Researcher: The target is a DUF3237 family protein from Nitrososphaerota, possibly just one domain of it, and the binder is a nanobody.

Target sequence: MGLGEKLFEEAGKITAFKVIKVHPFEGTTTEVTFRSDIRGIGRFPNGKNVASGTMTKYPHGIIDAAWQGTLTTEHGEEFMWWGHEKSGVLKDGKIRGLNIVTGFTNSENLSWMNKLIIVVELAASVYSDEFCATAYEWSIAAG

Starting nanobody: EVQLVESGGGLVQAGGSLRLSCVASGITRLSNFMAWYRQPPGNERDWVATIMFSFTNYADSVKGRFTVSRDNAKNTLYLQMNSLEPEDTATYYCWDYYFDIWGQGTLVTVSS

Where is the site?

Modeller: It spans target strands bearing F17, V19, T28 and K57, and loops bearing P24, H60 and Y127. Numbering runs sequentially along each chain, without an antibody scheme. No binder here has been made or tested; all structures and binding effects are predictions.

Researcher: Is the effect of D to P at binder position 100 positive, negative or null for affinity?

Modeller: Strongly negative, as predicted. D100, in CDR3, only grazes target K57, P59 and H60, yet with proline no reliable complex emerges. Proline's rigid ring may distort the loop.

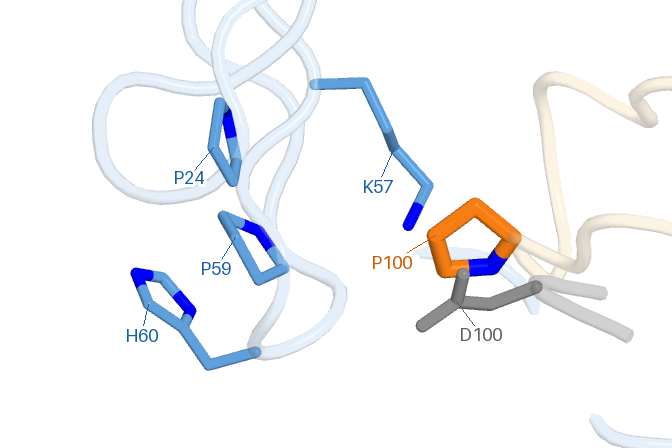
D to P at position 100 near target K57, P59 and H60, with the old side chain gray, the new one orange and target residues blue. Each close-up shows one of several predicted models, with close polar atoms joined by dashes; the text counts only contacts that most of the models share.

Researcher: Would you expect N to L at position 32 to loosen the hold?

Modeller: No, the predicted hold is about unchanged. This CDR1 residue loses a hydrogen bond to target Y127's backbone, and its packing shifts from V126 and Y127 to Y127 and S128. Its backbone bond with V126 survives, which may explain the tolerance. N32 stays.

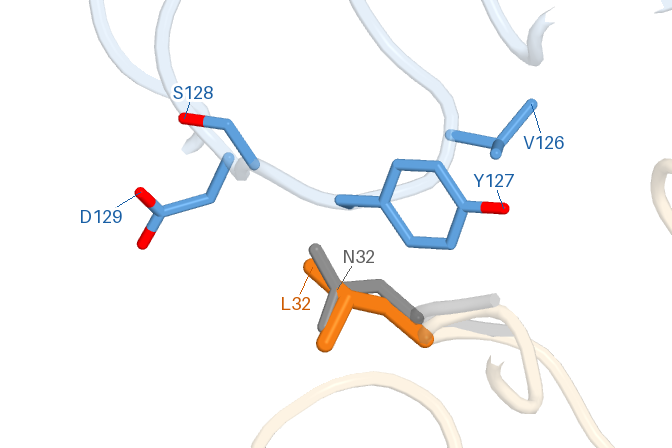
N to L at position 32, beside target V126, Y127 and S128.

Researcher: Does Y to I at position 97 make it bind better?

Modeller: Yes, predicted binding rises greatly, and this becomes the working design. In CDR3, isoleucine keeps tyrosine's contact with target T28 and its own backbone bond to K57, but loses the other K57 contacts. Elsewhere, binder R29 gains a hydrogen bond to target Y127, and Y37 one to V22, while F33 trades T30 for V126. The local losses don't explain the gain; perhaps a smaller side chain lets the whole binder settle better.

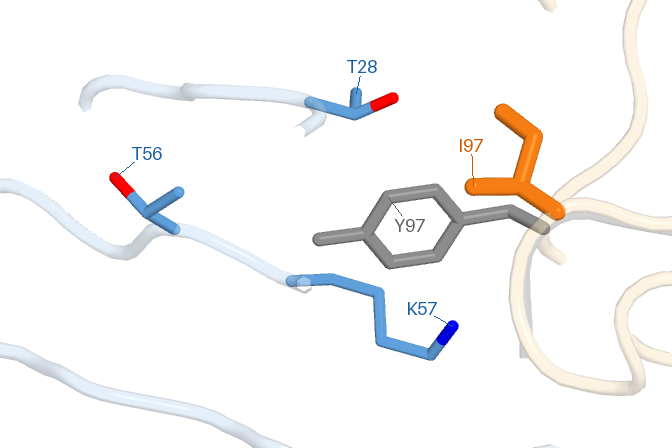
Y to I at position 97, beside target T28 and K57.

Researcher: What is the effect of S to L at position 31 with D to Y at position 100?

Modeller: Very negative in the prediction. In the working design, S31 in CDR1 touches target V126, while D100 now forms a salt bridge with K57 and a hydrogen bond to H60's backbone. Both substitutions add bulk, and no dependable pose remains. This candidate can't separate their effects.

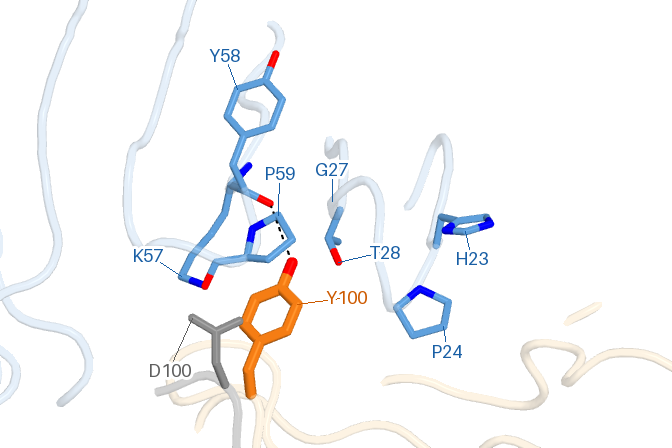
D to Y at position 100, near target K57, Y58 and P59.

Researcher: Would F to R at position 33 loosen the hold?

Modeller: Yes, the modelled hold loosens sharply. F33, in CDR1, lies against target F17 and V126, whereas the arginine candidate can't be placed with confidence. A positive charge probably suits that nonpolar patch poorly, especially with target K57 nearby.

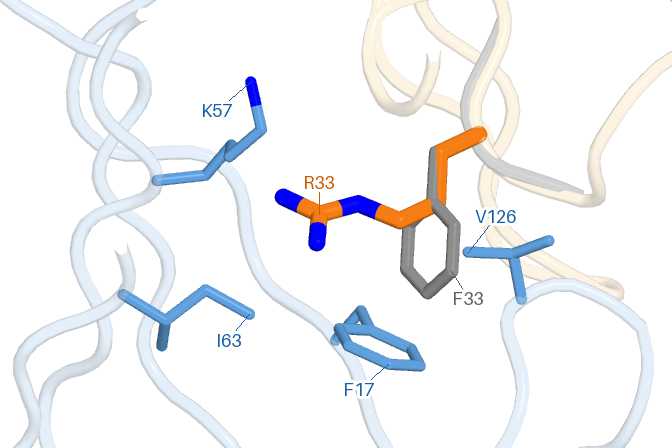
F to R at position 33, overlaid on the earlier pose, with target F17, K57 and V126.

Researcher: Does F to W at position 55 improve binding?

Modeller: No, it is predicted to bind far worse. F55, in CDR2, rests on target A16 and F17. With tryptophan the binder adopts a different pose, where W55 meets A11, G12 and K13 and hydrogen-bonds to D37. The larger ring may not fit the original spot.

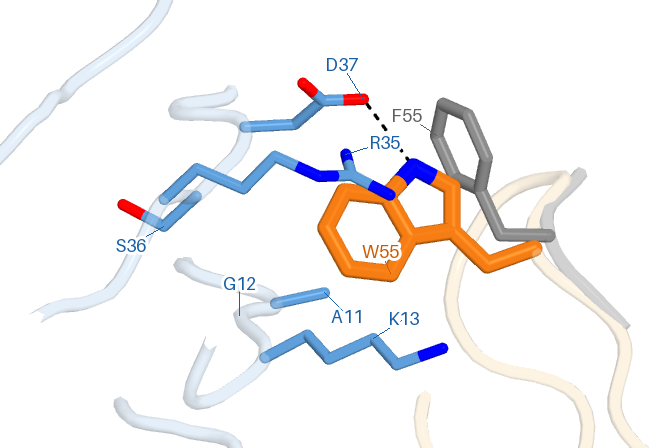
F to W at position 55, with the old binder overlaid on the new pose near target A11, G12, K13 and D37.

Researcher: Is N to D at position 32, with F to L at position 55, positive, negative or null?

Modeller: The computed effect is heavily negative, with no convincing pose. N32 hydrogen-bonds to the backbone of target V126 and Y127, and aspartate's side chain can't donate such bonds. Leucine removes the ring against A16 and F17. Either could be responsible, though leucine's earlier tolerance at 32 suggests that lost donation isn't the whole story.

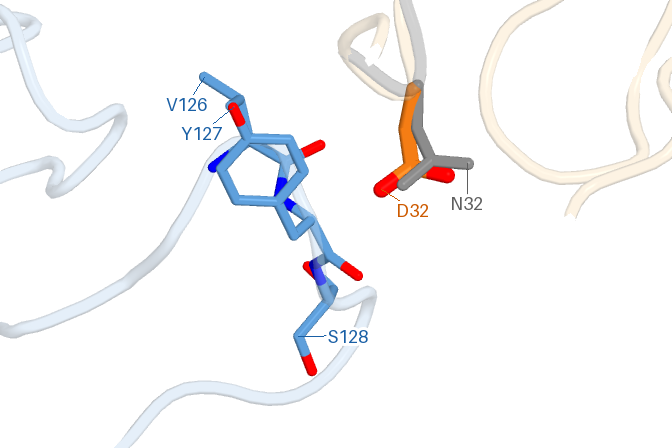
N to D at position 32, overlaid on the earlier pose, with target V126, Y127 and S128.

Researcher: Would you expect S to T at position 31 to weaken the hold?

Modeller: Yes, the predicted loss is large. Serine sits against target V126, and although threonine adds only a methyl group, the binder no longer finds a reliable position. Space there seems very tight.

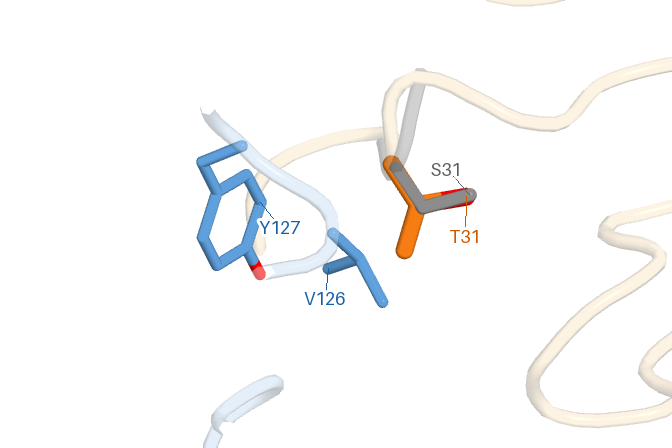
S to T at position 31, overlaid on the earlier pose, with target V126 and Y127.

Researcher: Do M to Y at position 52 and F to W at position 55 help together?

Modeller: No, predicted binding falls steeply. M52, in CDR2, touches target F17, V19 and T30, and F55 covers A16 and F17. With both enlarged, no credible complex forms. Tryptophan at 55 is already harmful alone, so this says little about the tyrosine.

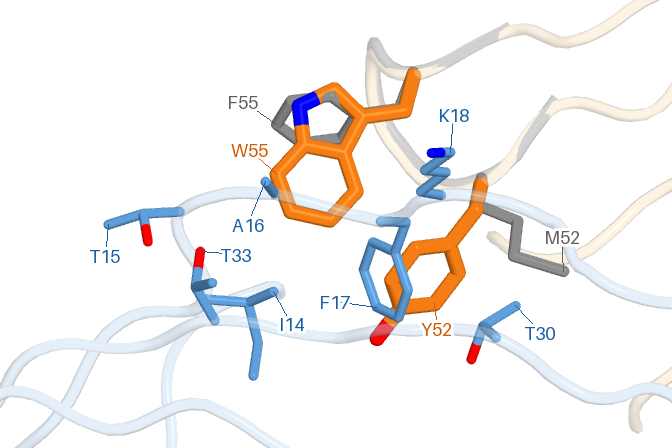
M to Y at position 52 and F to W at position 55, overlaid on the earlier pose, with target A16, F17 and T30.

Researcher: What is the effect of R to W at position 29 with N to I at position 57?

Modeller: It is predicted to be strongly negative. R29, in CDR1, leans on target Y127 and bonds to it through its own backbone, while N57, in CDR2, touches V19. Greasier side chains might seem to suit those partners, but the pose becomes uncertain. The contacts don't reveal why, or which substitution is responsible.

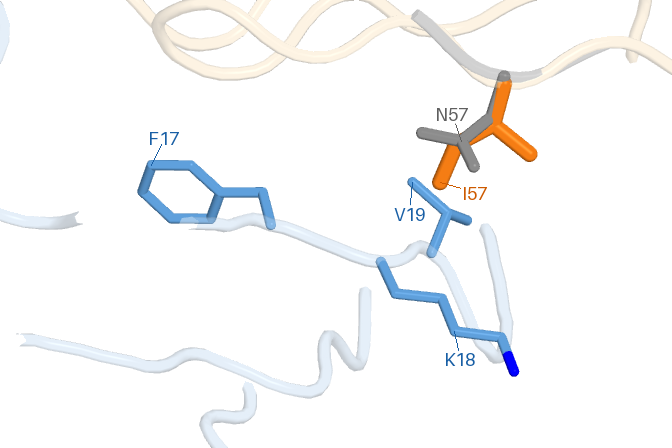
N to I at position 57, overlaid on the earlier pose, with target F17, K18 and V19.

Researcher: Would F to W at position 33, with M to F at position 52, loosen the hold?

Modeller: No, the modelled hold tightens, and both substitutions join the working design. W33 keeps target F17, gives up V126, and reaches T28, T30, M55 and K57. F52 also keeps F17, exchanging V19 and T30 for I14. Binder W47 picks up V19 and N57 bonds to its backbone, though F53 and Y98 lose some contacts. The rings plausibly cover the strands more fully, but neither can be credited alone.

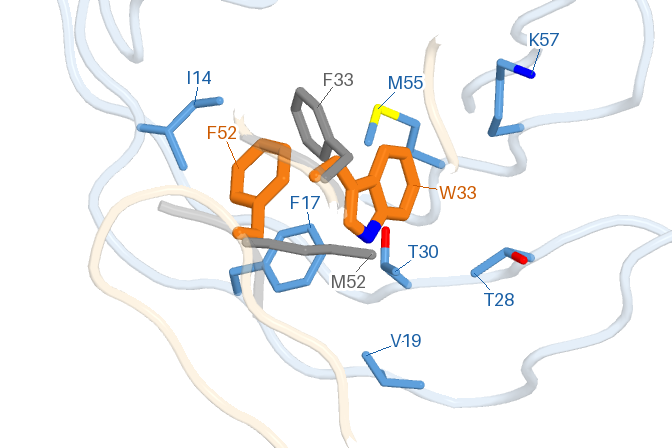
F to W at position 33 and M to F at position 52, with target I14, F17, T28, T30, M55 and K57.

Researcher: Does F to Y at position 52 make it bind better?

Modeller: No, computed binding is far worse. F52 nestles against target I14 and F17, and adding a hydroxyl leaves no trustworthy pose. That polar tip may be crowded or lack a partner, a problem that methionine and phenylalanine would avoid.

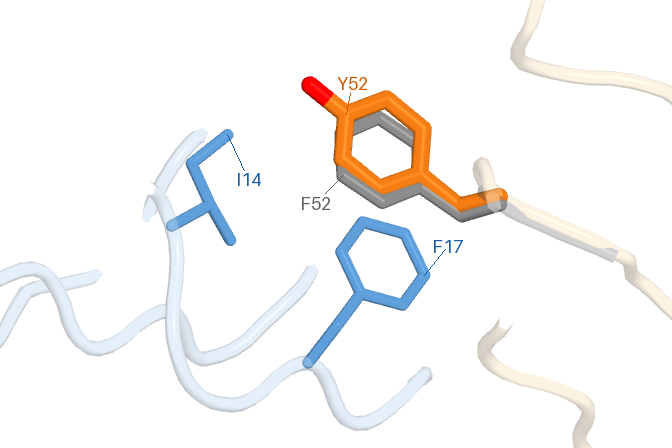
F to Y at position 52, overlaid on the earlier pose, with target I14 and F17.

Researcher: Is W to L at position 33 positive, negative or null?

Modeller: Negative, by the prediction. Leucine retains target F17 but loses T28, T30, M55 and K57. Binder N32 regains contact with Y127, apparently without making up the difference. Tryptophan's breadth seems useful here.

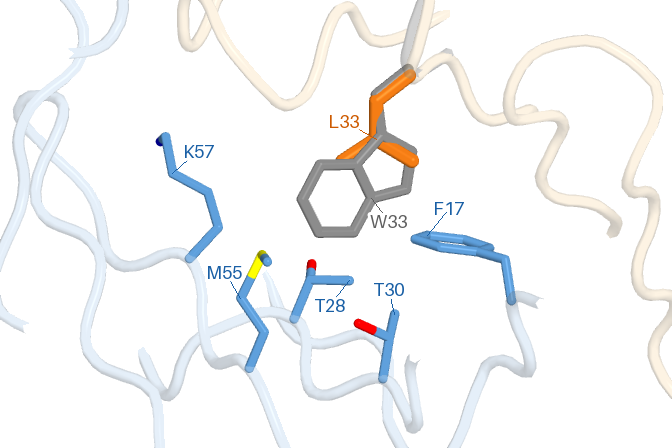
W to L at position 33, with target F17, T28, T30, M55 and K57.

Researcher: Would you expect D to N at position 100 to loosen the hold?

Modeller: No, it is predicted to stay about the same. Asparagine loses the salt bridge with target K57, still touches P59, and bonds to P59's backbone instead of H60's. Binder I97 also loses its packing against K57. The charge seems dispensable when a similar polar shape remains. The working design keeps D100.

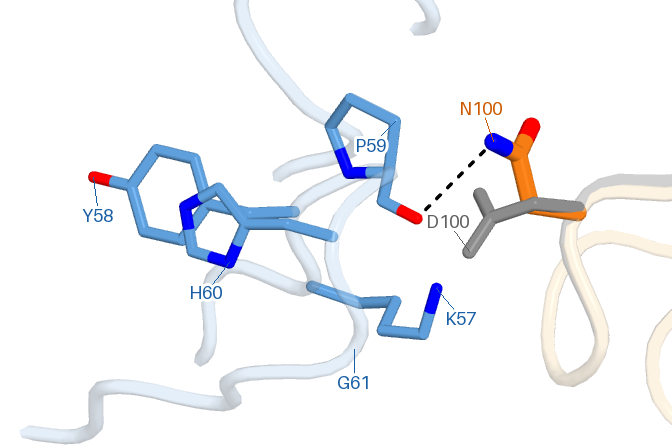
D to N at position 100, near target K57, P59 and H60.

Researcher: Does Y to H at position 98 improve binding?

Modeller: No, predicted binding drops a long way. Y98, in CDR3, sits among target V89, I95 and V126, while the histidine candidate has no well-defined placement. A smaller, more polar ring probably fills that hydrophobic patch poorly.

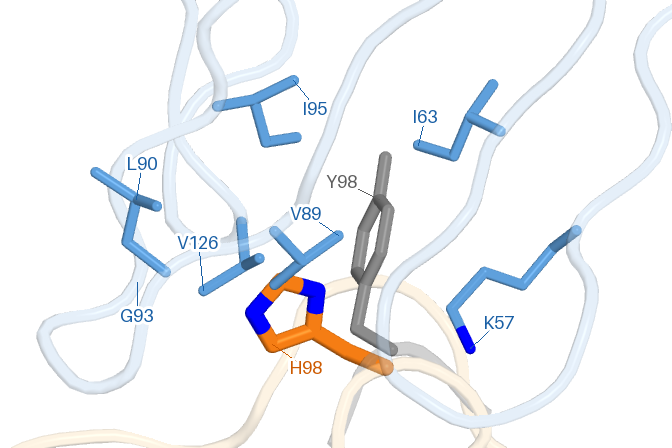
Y to H at position 98, overlaid on the earlier pose, with target V89, I95 and V126.

Researcher: What is the effect of S to L at position 31 alone?

Modeller: Strongly negative in the model. Serine's contact with target V126 gives way to no reliable pose, as with threonine, again suggesting crowding. Leucine could therefore account for the earlier loss when paired with tyrosine at 100, whose own effect remains unknown.

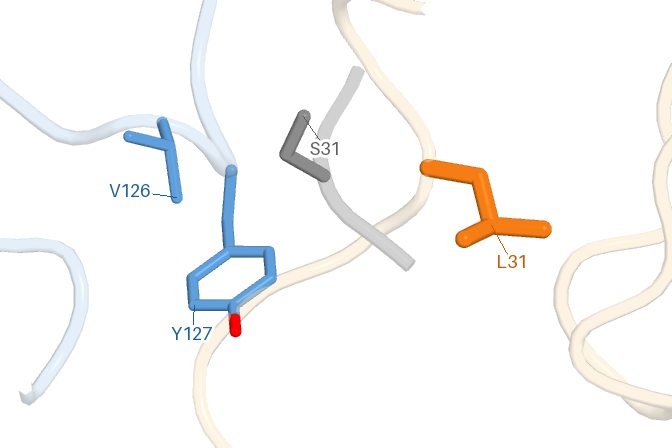
S to L at position 31, overlaid on the earlier pose, with target V126 and Y127.

Researcher: Which design comes out best overall?

Modeller: The one combining Y to I at position 97, F to W at position 33 and M to F at position 52. It is predicted to bind far better than the start, with a confidently modelled interface.

Final sequence: EVQLVESGGGLVQAGGSLRLSCVASGITRLSNWMAWYRQPPGNERDWVATIFFSFTNYADSVKGRFTVSRDNAKNTLYLQMNSLEPEDTATYYCWDIYFDIWGQGTLVTVSS

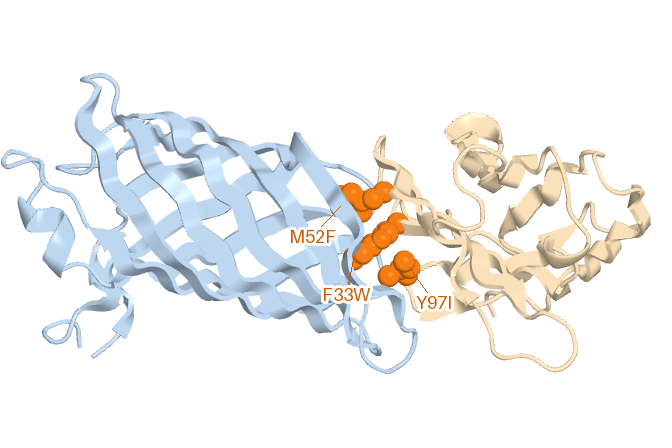
The whole final complex, with the target pale blue, the binder pale orange and side chains that differ from the start as orange spheres.

Researcher: What does this target want from a binder?

Modeller: The predictions favor aromatic cover around target F17, with tryptophan at binder position 33 and phenylalanine at 52 and 55. They also favor compact isoleucine at 97, beside target T28 and K57, tyrosine at 98 against V89, I95 and V126, and small serine at 31. Position 32 tolerates asparagine or leucine, both keeping the backbone bond with target V126, and 100 accepts aspartate or asparagine. Binder Y37, W47, W95 and W102 cover target V19, V22 and P24, and F53 and F99 flank the Y127 loop, though none of these is varied.

The predictions argue against extra bulk at 31, arginine or leucine at 33, tyrosine at 52, tryptophan at 55, histidine at 98 and proline at 100.